# Minibinder design against a Desulfovibrio vulgaris conserved domain protein

The target is a conserved domain protein from the bacterium Desulfovibrio vulgaris, possibly one domain of a longer chain. Its binding site consists mainly of β-strands and adjoining loops. No binding measurements enter this account, and every structure and effect is a prediction.

Target sequence: MDRVDVVADLNDPLSCFPDDSVIEIYAHHVLEHVRNFIQLMQEVHRVCMRDSTVTIVVPHYSNQLAYSDPTHVRFFGLYTMCYFVERVFQPFKRKVPDFYIKEKFLLCEVVYDFEPKNTFLGRLFTRRVQLFINANPKRQEFYERYLCRFFPVASVRYVLSPVK

Starting binder, 70 residues: MRRIRLVAVAPFGAGGALILVFDLDDDDDDDIDEIIDDLREKYPDLTEDQLDNIREALREFAEYRAARAR

Predicted complex (target, then binder):
């Protein structure tokens, strides 16, 4: 049975998908190209069913290619998805506004992903740094506030679940 | 019960996203190489570099799903 594939402009509504029809979304290096990001998150909430997951992987704003790629229109950081999470459920000490959309998500995970190195010792060092920085929200906040400009990270992965 | 998984990627040079739609009730064992071969046929403007990026995205997703299932 053949899979159906869709070419879509994500600045437009996800009209080909019914409400509550999707159990999982994996968006890999897509959302940095979307101008209507807030509206897209509303459409993601609409099409996703209860107990679904949305995984998003995007360049972190400290990645030099995030600003270099001429097709990028949006930049992502530690707090970006928190704007879609009720304030009381935001995982970081720094709180952000939660009123841009009425649809809410839970933010299940935020993980910095440092670019793997070509050598074994480089990969081992990078893995240790990644585990240390990602160990808890306070280390992630400290890293983003003070360190990411001098020791940048390649990408960030967010895992969200819609509140229905 | 319909269980649909979406995998969205942005091919180089394209104006939009490519959304791979998986119906989990219909077919749950597609091989990544078969998916890439199908995309190569359906979208001849995709370069091998773009197809390799899609392959890596599918592989990262499969690894993530396997880790979560444990």
């Amino acid at each position: 049975m053949d899979r159906v594939d869709v070419v879509a402009d994500l600045n437009d509504p996800l009209s080909c998908f019914p409400d509550d029809s999707v159990i999982e979304i994996y968006a890999h290096h897509v959302l940095e190209h979307v101008r209507n990001f807030i509206q897209l998150m509303q459409e993601v909430h609409r099409v996703c069913m209860r107990d679904s997951t949305v995984t998003i992987v995007v360049p972190h704003y400290s990645n030099q290619l995030a600003y270099s790629d001429p097709t990028h229109v949006r930049f992502f950081g530690l707090y970006t998805m928190c704007y879609f999470v009720e304030r009381v459920f935001q995982p970081f000490k720094r709180k952000v506004p939660d009123f841009y959309i009425k649809e809410k998500f839970l933010l299940c995970e935020v993980v910095y992903d440092f670019e793997p190195k070509n050598t074994f010792l480089g990969r081992l060092f990078t893995r240790r740094v990644q585990l240390f920085i990602n160990a808890n929200p306070k280390r992630q906040e400290f890293y983003e506030r003070y360190l990411c400009r001098f020791f940048p990270v390649a990408s960030v992965r967010y895992v969200l679940s819609p509140v229905k | 019960m319909r269980r649909i998984r979406l995998v969205a990627v942005a091919p180089f040079g394209a104006g939009g996203a490519l959304i791979l739609v998986f119906d989990l009730d219909d077919d749950d064992d597609d091989d990544i190489d078969e998916i890439i071969d199908d995309l190569r046929e359906k979208y001849p403007d995709l370069t091998e570099d773009q197809l390799d990026n899609i392959r890596e995205a599918l592989r990262e997703f499969a690894e993530y799903r396997a880790a979560r299932a444990r």

The binder's first strand pairs with the target backbone from Ile23 to His28, and its second with the stretch from Val4 to Ala8. Two binder helices add side-chain contacts. Each variant is made from the template, the best design so far, and compared with it.

## The strands and their flanking loops

The variant combining alanine 10 to phenylalanine and valine 21 to phenylalanine has lower predicted affinity than the template. Binder residue 10 trades target Val30 for His28. Residue 21 keeps its backbone bond to target Val4 and adds Val6 to its packing against Val4 and Phe17. Meanwhile, binder Val7 and Leu20 lose their packing on the target. The rings may crowd the strands, though neither mutation can be blamed separately.

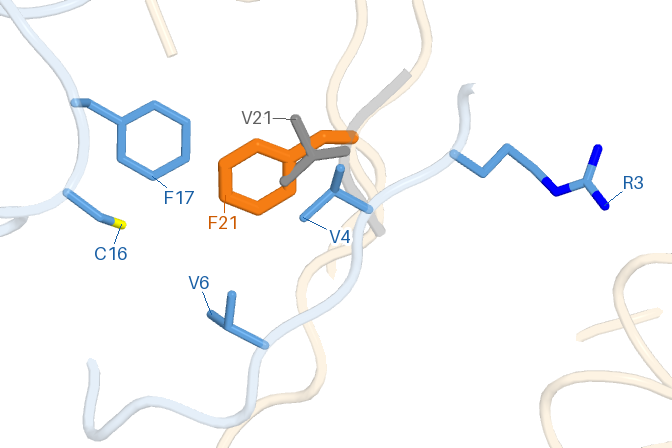
Valine 21 to phenylalanine near target Val4, Val6 and Phe17, with the old side chain gray, the new one orange and target residues blue. Here and below, any dashes link polar atoms that lie close in one sampled model; the text goes by what most predictions agree on, which may be fewer bonds.

With arginine 2 to threonine, predicted binding holds steady. Both side chains only graze target Ser21, so this loop position probably contributes little. The template stays.

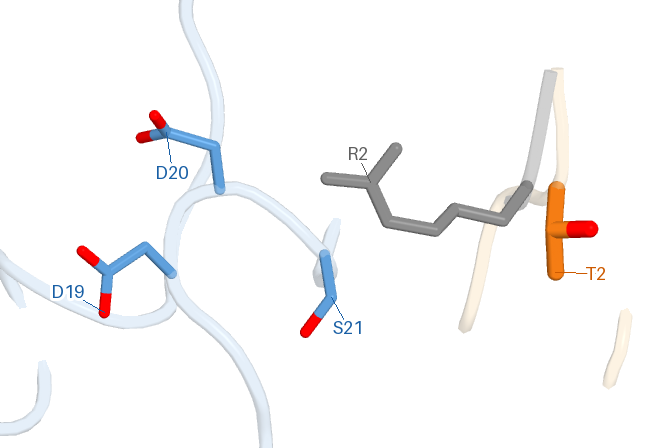
Arginine 2 to threonine near target Asp19, Asp20 and Ser21.

The modelled effect of alanine 10 to glutamate on binding is neutral. Alanine packs against target Val30, whereas glutamate merely brushes it and His28. Small gains nearby, including binder Pro11 against target His33, may compensate. The mutation is not kept.

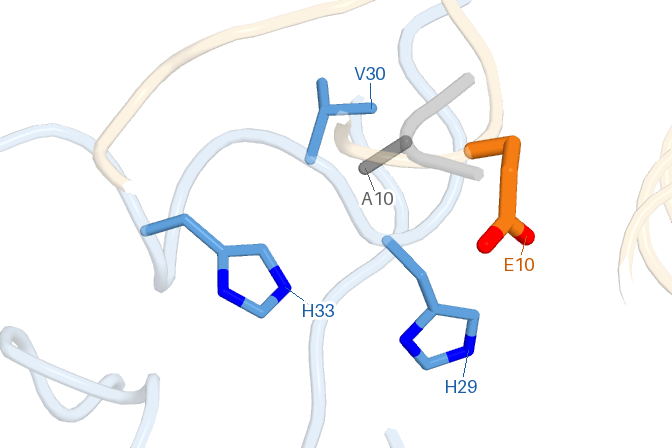
Alanine 10 to glutamate beside target His29, Val30 and His33.

Alanine 8 to isoleucine leaves the design a stronger predicted binder. The backbone bonds to target Tyr26 and His28 persist, while packing spreads from Ala27 to include Ile25 and Val30. Isoleucine favors β-strands and appears to fill hydrophobic space that alanine leaves open. Elsewhere, binder Ile4 gains a backbone bond to target Glu24, and binder Glu60 a hydrogen bond to His28. This variant becomes the template.

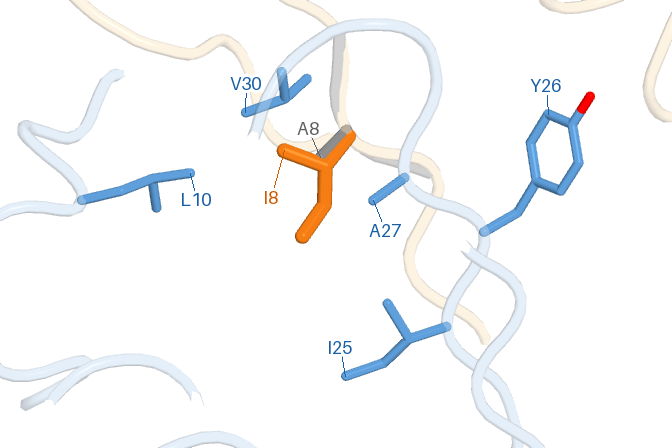
Alanine 8 to isoleucine among target Leu10, Ile25, Tyr26, Ala27 and Val30.

The variant with alanine 10 to proline and tyrosine 43 to phenylalanine has lower computed affinity than the template. Proline makes only glancing contact with target His28, His29 and Val30. Without its hydroxyl, binder residue 43 stays on target Val7 but leaves Asp5. Binder Ile8 also loses target Ile25, perhaps because a rigid proline nearby shifts the strand, but the mutations' effects cannot be separated.

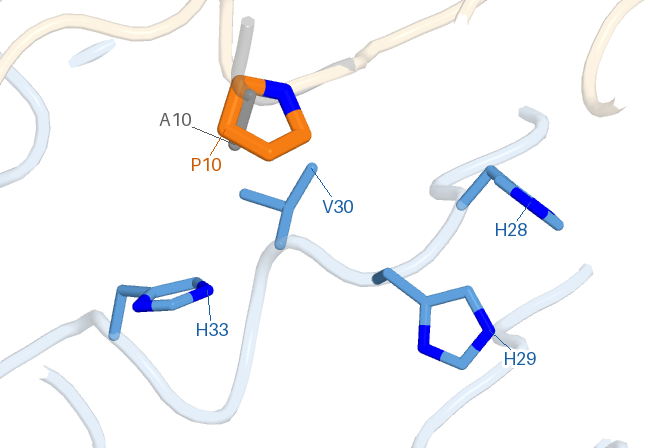
Alanine 10 to proline beside target His28, His29, Val30 and His33.

## Within the strand pairing

With leucine 6 to phenylalanine, predicted binding weakens sharply. Leucine sits against target Phe17, Val22 and Ile25, with backbone bonds to Glu24 and Tyr26. Phenylalanine loses all of these and simply rests on Glu24. The ring is probably too bulky to fit while the strands stay paired.

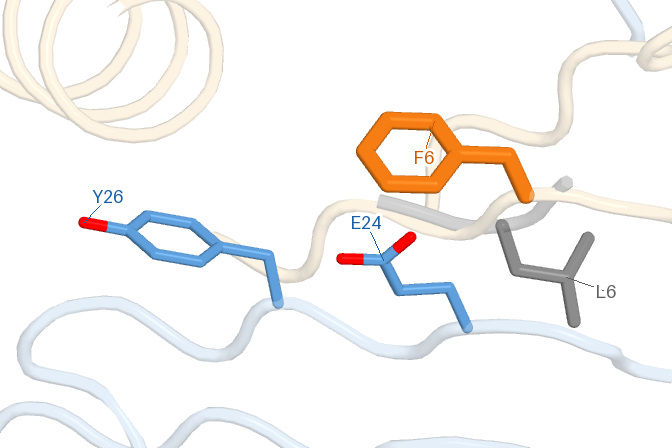
Leucine 6 to phenylalanine near target Glu24 and Tyr26, with the old binder overlaid on the new pose.

The computed effect of leucine 6 to arginine on binding is strongly negative. Arginine forms a salt bridge with target Glu24 but gives up leucine's hydrophobic packing and backbone bonds. The strand slips out of register, with binder Arg5 taking over from Ile4 in pairing with target Ile23. A long, charged side chain seems ill suited to leucine's nonpolar niche.

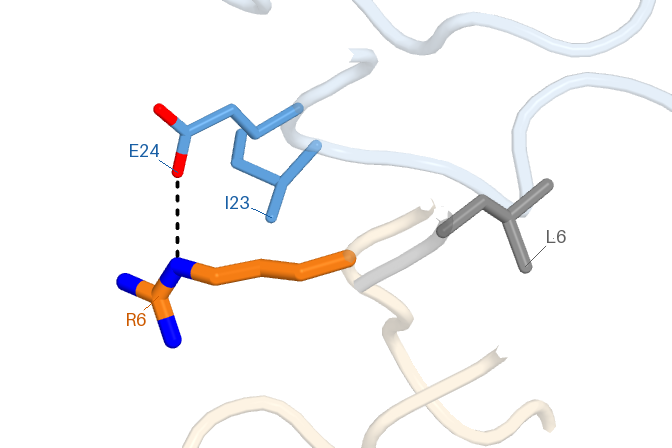
Leucine 6 to arginine near target Ile23 and Glu24, with the old binder overlaid on the new pose.

Leucine 20 to asparagine leaves the design a much weaker binder in the prediction. Packing on target Asp5 gives way to a hydrogen bond with it, and binder Ile19 stops packing on target Val6. These modest changes do not explain so large a drop. Asparagine's poor strand propensity may unsettle the binder itself.

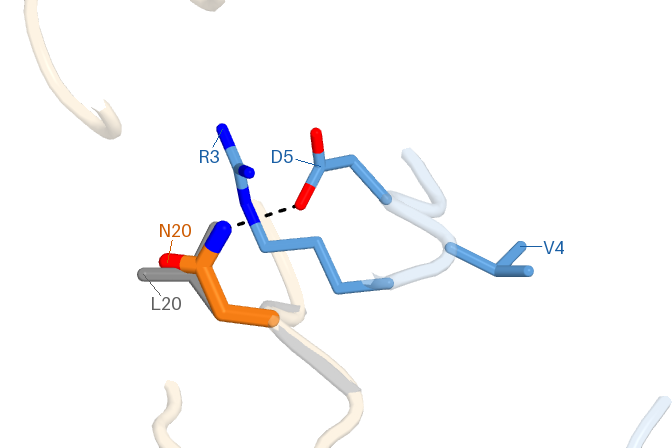
Leucine 20 to asparagine beside target Arg3, Val4 and Asp5.

The isoleucine 8 to proline variant has far lower predicted affinity than the template. The backbone bonds to target Tyr26 and His28 disappear, as does packing on Ile25 and Ala27, and proline lies against His29 and Val30. Binder Leu6 also loses target Phe17. Proline lacks an amide hydrogen to donate, which probably breaks the pairing and displaces the strand.

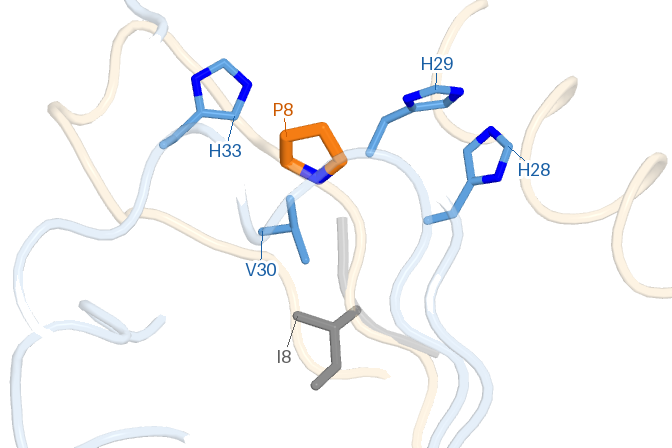
Isoleucine 8 to proline near target His28, His29, Val30 and His33, with the old binder overlaid on the new pose.

## The second helix and other contact points

With glutamate 60 to asparagine, modelled binding is about unchanged. This helix residue still packs against target His28 but no longer hydrogen-bonds to it, suggesting that the bond is dispensable. The template keeps glutamate.

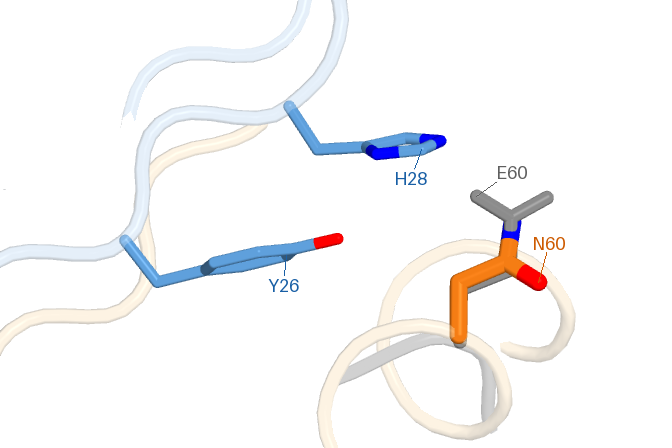
Glutamate 60 to asparagine beside target Tyr26 and His28.

The predicted effect of arginine 5 to tyrosine together with phenylalanine 12 to methionine is negative. Tyrosine still lies against target Glu24 but cannot reproduce arginine's salt bridge. In the binder's loop, methionine finds no stable partner where phenylalanine touched target Val7. Backbone bonds from binder Ile4 to target Glu24 and binder Val21 to target Val4 also vanish. Either mutation could be responsible.

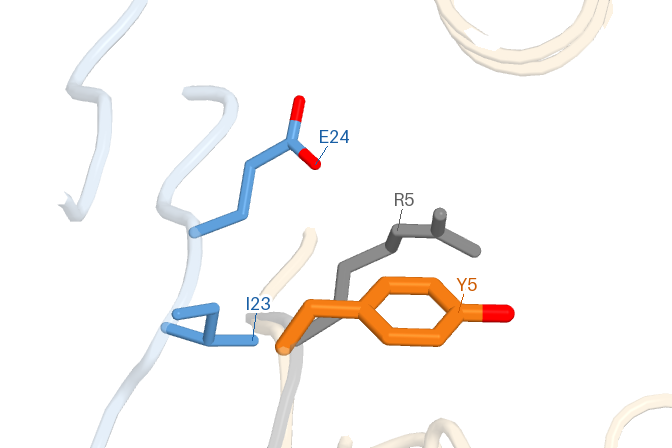
Arginine 5 to tyrosine beside target Ile23 and Glu24.

Alanine 14 to glycine with tyrosine 64 to phenylalanine gives a binder that is predicted to be stronger. Alanine packs on target Thr71, while glycine only skims Thr71 and His33. On the second helix, phenylalanine retains target Thr55 and Arg157 and adds Val159. Removing the hydroxyl may suit that nonpolar neighbor, and glycine may relax the loop, but the credit belongs to the pair. Both mutations join the template, even though binder Glu60 loses its hydrogen bond to target His28.

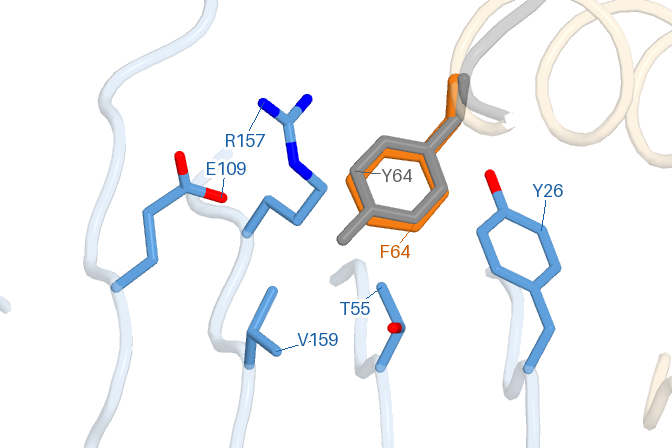
Tyrosine 64 to phenylalanine among target Tyr26, Thr55, Glu109, Arg157 and Val159.

The variant carrying valine 21 to phenylalanine and glutamate 60 to arginine has much lower computed affinity than the template. Arginine packs on target His28, as glutamate does. Phenylalanine adds target Asp5 and Val6 to valine's contacts, but binder Ile4 loses its packing on target Val22 and its backbone bond to Glu24. Both variants with Phe21 fare poorly, which suggests crowding, although each carries another mutation.

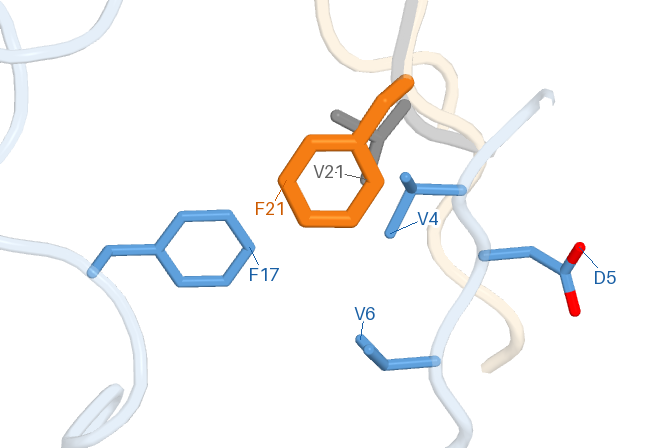
Valine 21 to phenylalanine against target Val4, Asp5, Val6 and Phe17.

## Hydrophobic side chains along the strands

With leucine 6 to threonine and aspartate 38 to serine, expected binding weakens. Threonine preserves the backbone pairing and touches target Phe17, but falls short of Val22 and Ile25. On the first helix, serine gives up the salt bridge to target Arg3, while also removing a like charge near target Asp5. Binder Lys42 loses its hydrogen bond to the target Arg3 backbone. Thinner packing, the missing salt bridge or both could account for the decline.

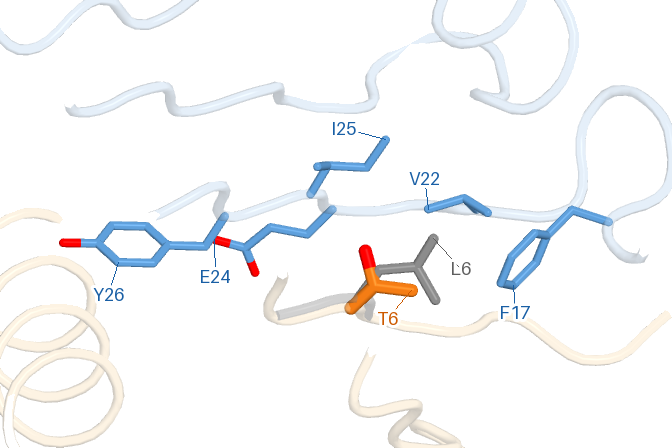
Leucine 6 to threonine among target Phe17, Val22, Glu24, Ile25 and Tyr26.

The modelled effect of isoleucine 4 to histidine plus isoleucine 8 to leucine is negative. Histidine moves from target Val22 to Ser21, and its backbone pairs with Ser21 and Ile23 instead of Ile23 and Glu24. Leucine keeps the backbone bonds and target Ala27, but exchanges Ile25 and Val30 for Leu10. The β-branched isoleucines may fit better, though neither mutation is tested alone.

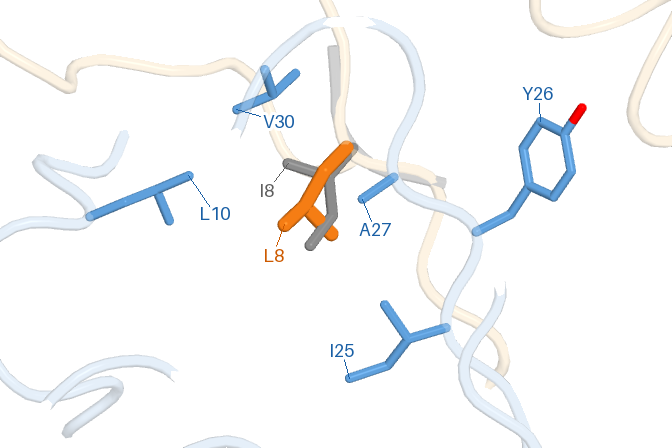
Isoleucine 8 to leucine among target Leu10, Ile25, Tyr26, Ala27 and Val30.

Isoleucine 19 to leucine with valine 21 to alanine leaves a far weaker predicted binder. Both residues keep their backbone bonds and packing partners: target Val6 and Phe17 for residue 19, and Val4 and Phe17 for residue 21. Binder Lys42 loses its hydrogen bond to target Arg3, but the contacts hardly explain a loss this large. Both mutations remove β-branching, and alanine buries less surface, which may loosen the second strand.

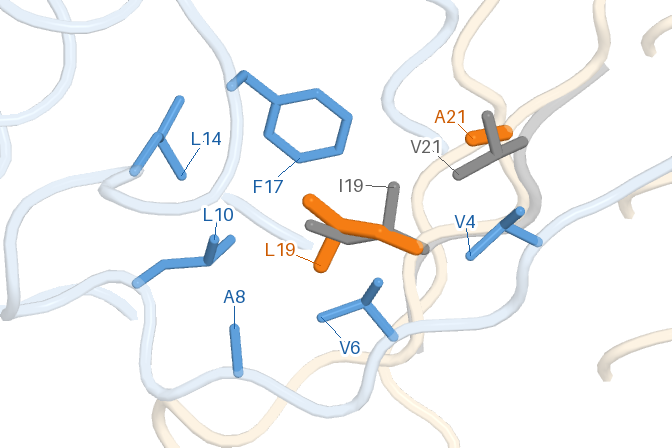
Isoleucine 19 to leucine and valine 21 to alanine near target Val4, Val6, Leu14 and Phe17.

## The complete interface

The best design carries alanine 8 to isoleucine, alanine 14 to glycine and tyrosine 64 to phenylalanine. Its interface is modelled with confidence, and it is predicted to bind far better than the starting design.

Final sequence: MRRIRLVIVAPFGGGGALILVFDLDDDDDDDIDEIIDDLREKYPDLTEDQLDNIREALREFAEFRAARAR

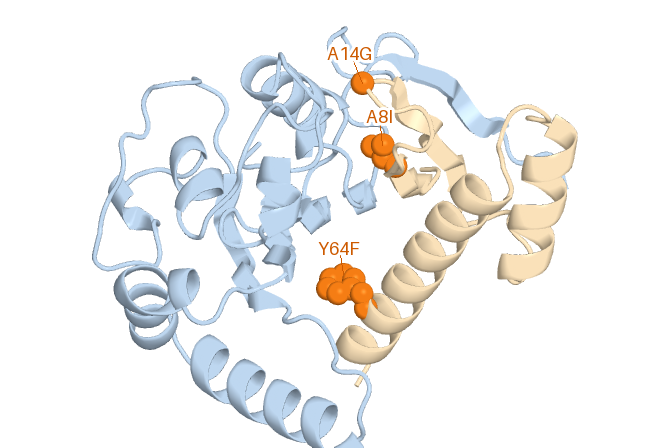
The final complex, with the target pale blue, the binder pale orange and side chains that differ from the start as orange spheres.

## What this target wants

The predictions favor two binder strands paired with the target backbone and lined with closely fitting aliphatic side chains. On the first, they favor Leu6 against target Phe17, Val22 and Ile25, and Ile8 against target Ile25, Ala27 and Val30. On the second, they favor keeping binder Leu20 and, on evidence from paired mutations, the β-branched Ile19 and Val21 beside target Phe17.

Around this core, the favored design keeps binder Ile4 on target Val22, and salt bridges from binder Arg5 to target Glu24 and binder Asp38 to target Arg3, although none of these is tested alone. Binder Phe64, lying on target Thr55, Arg157 and Val159, is favored together with Gly14. Binder positions 2, 10 and 60 tolerate threonine, glutamate and asparagine, respectively.

The predictions most clearly disfavor phenylalanine or arginine at binder position 6, proline at 8 and asparagine at 20. With less certainty, they also disfavor enlarging or shrinking Val21. A new hydrogen bond or salt bridge does not appear to make up for disturbed strand pairing or hydrophobic packing.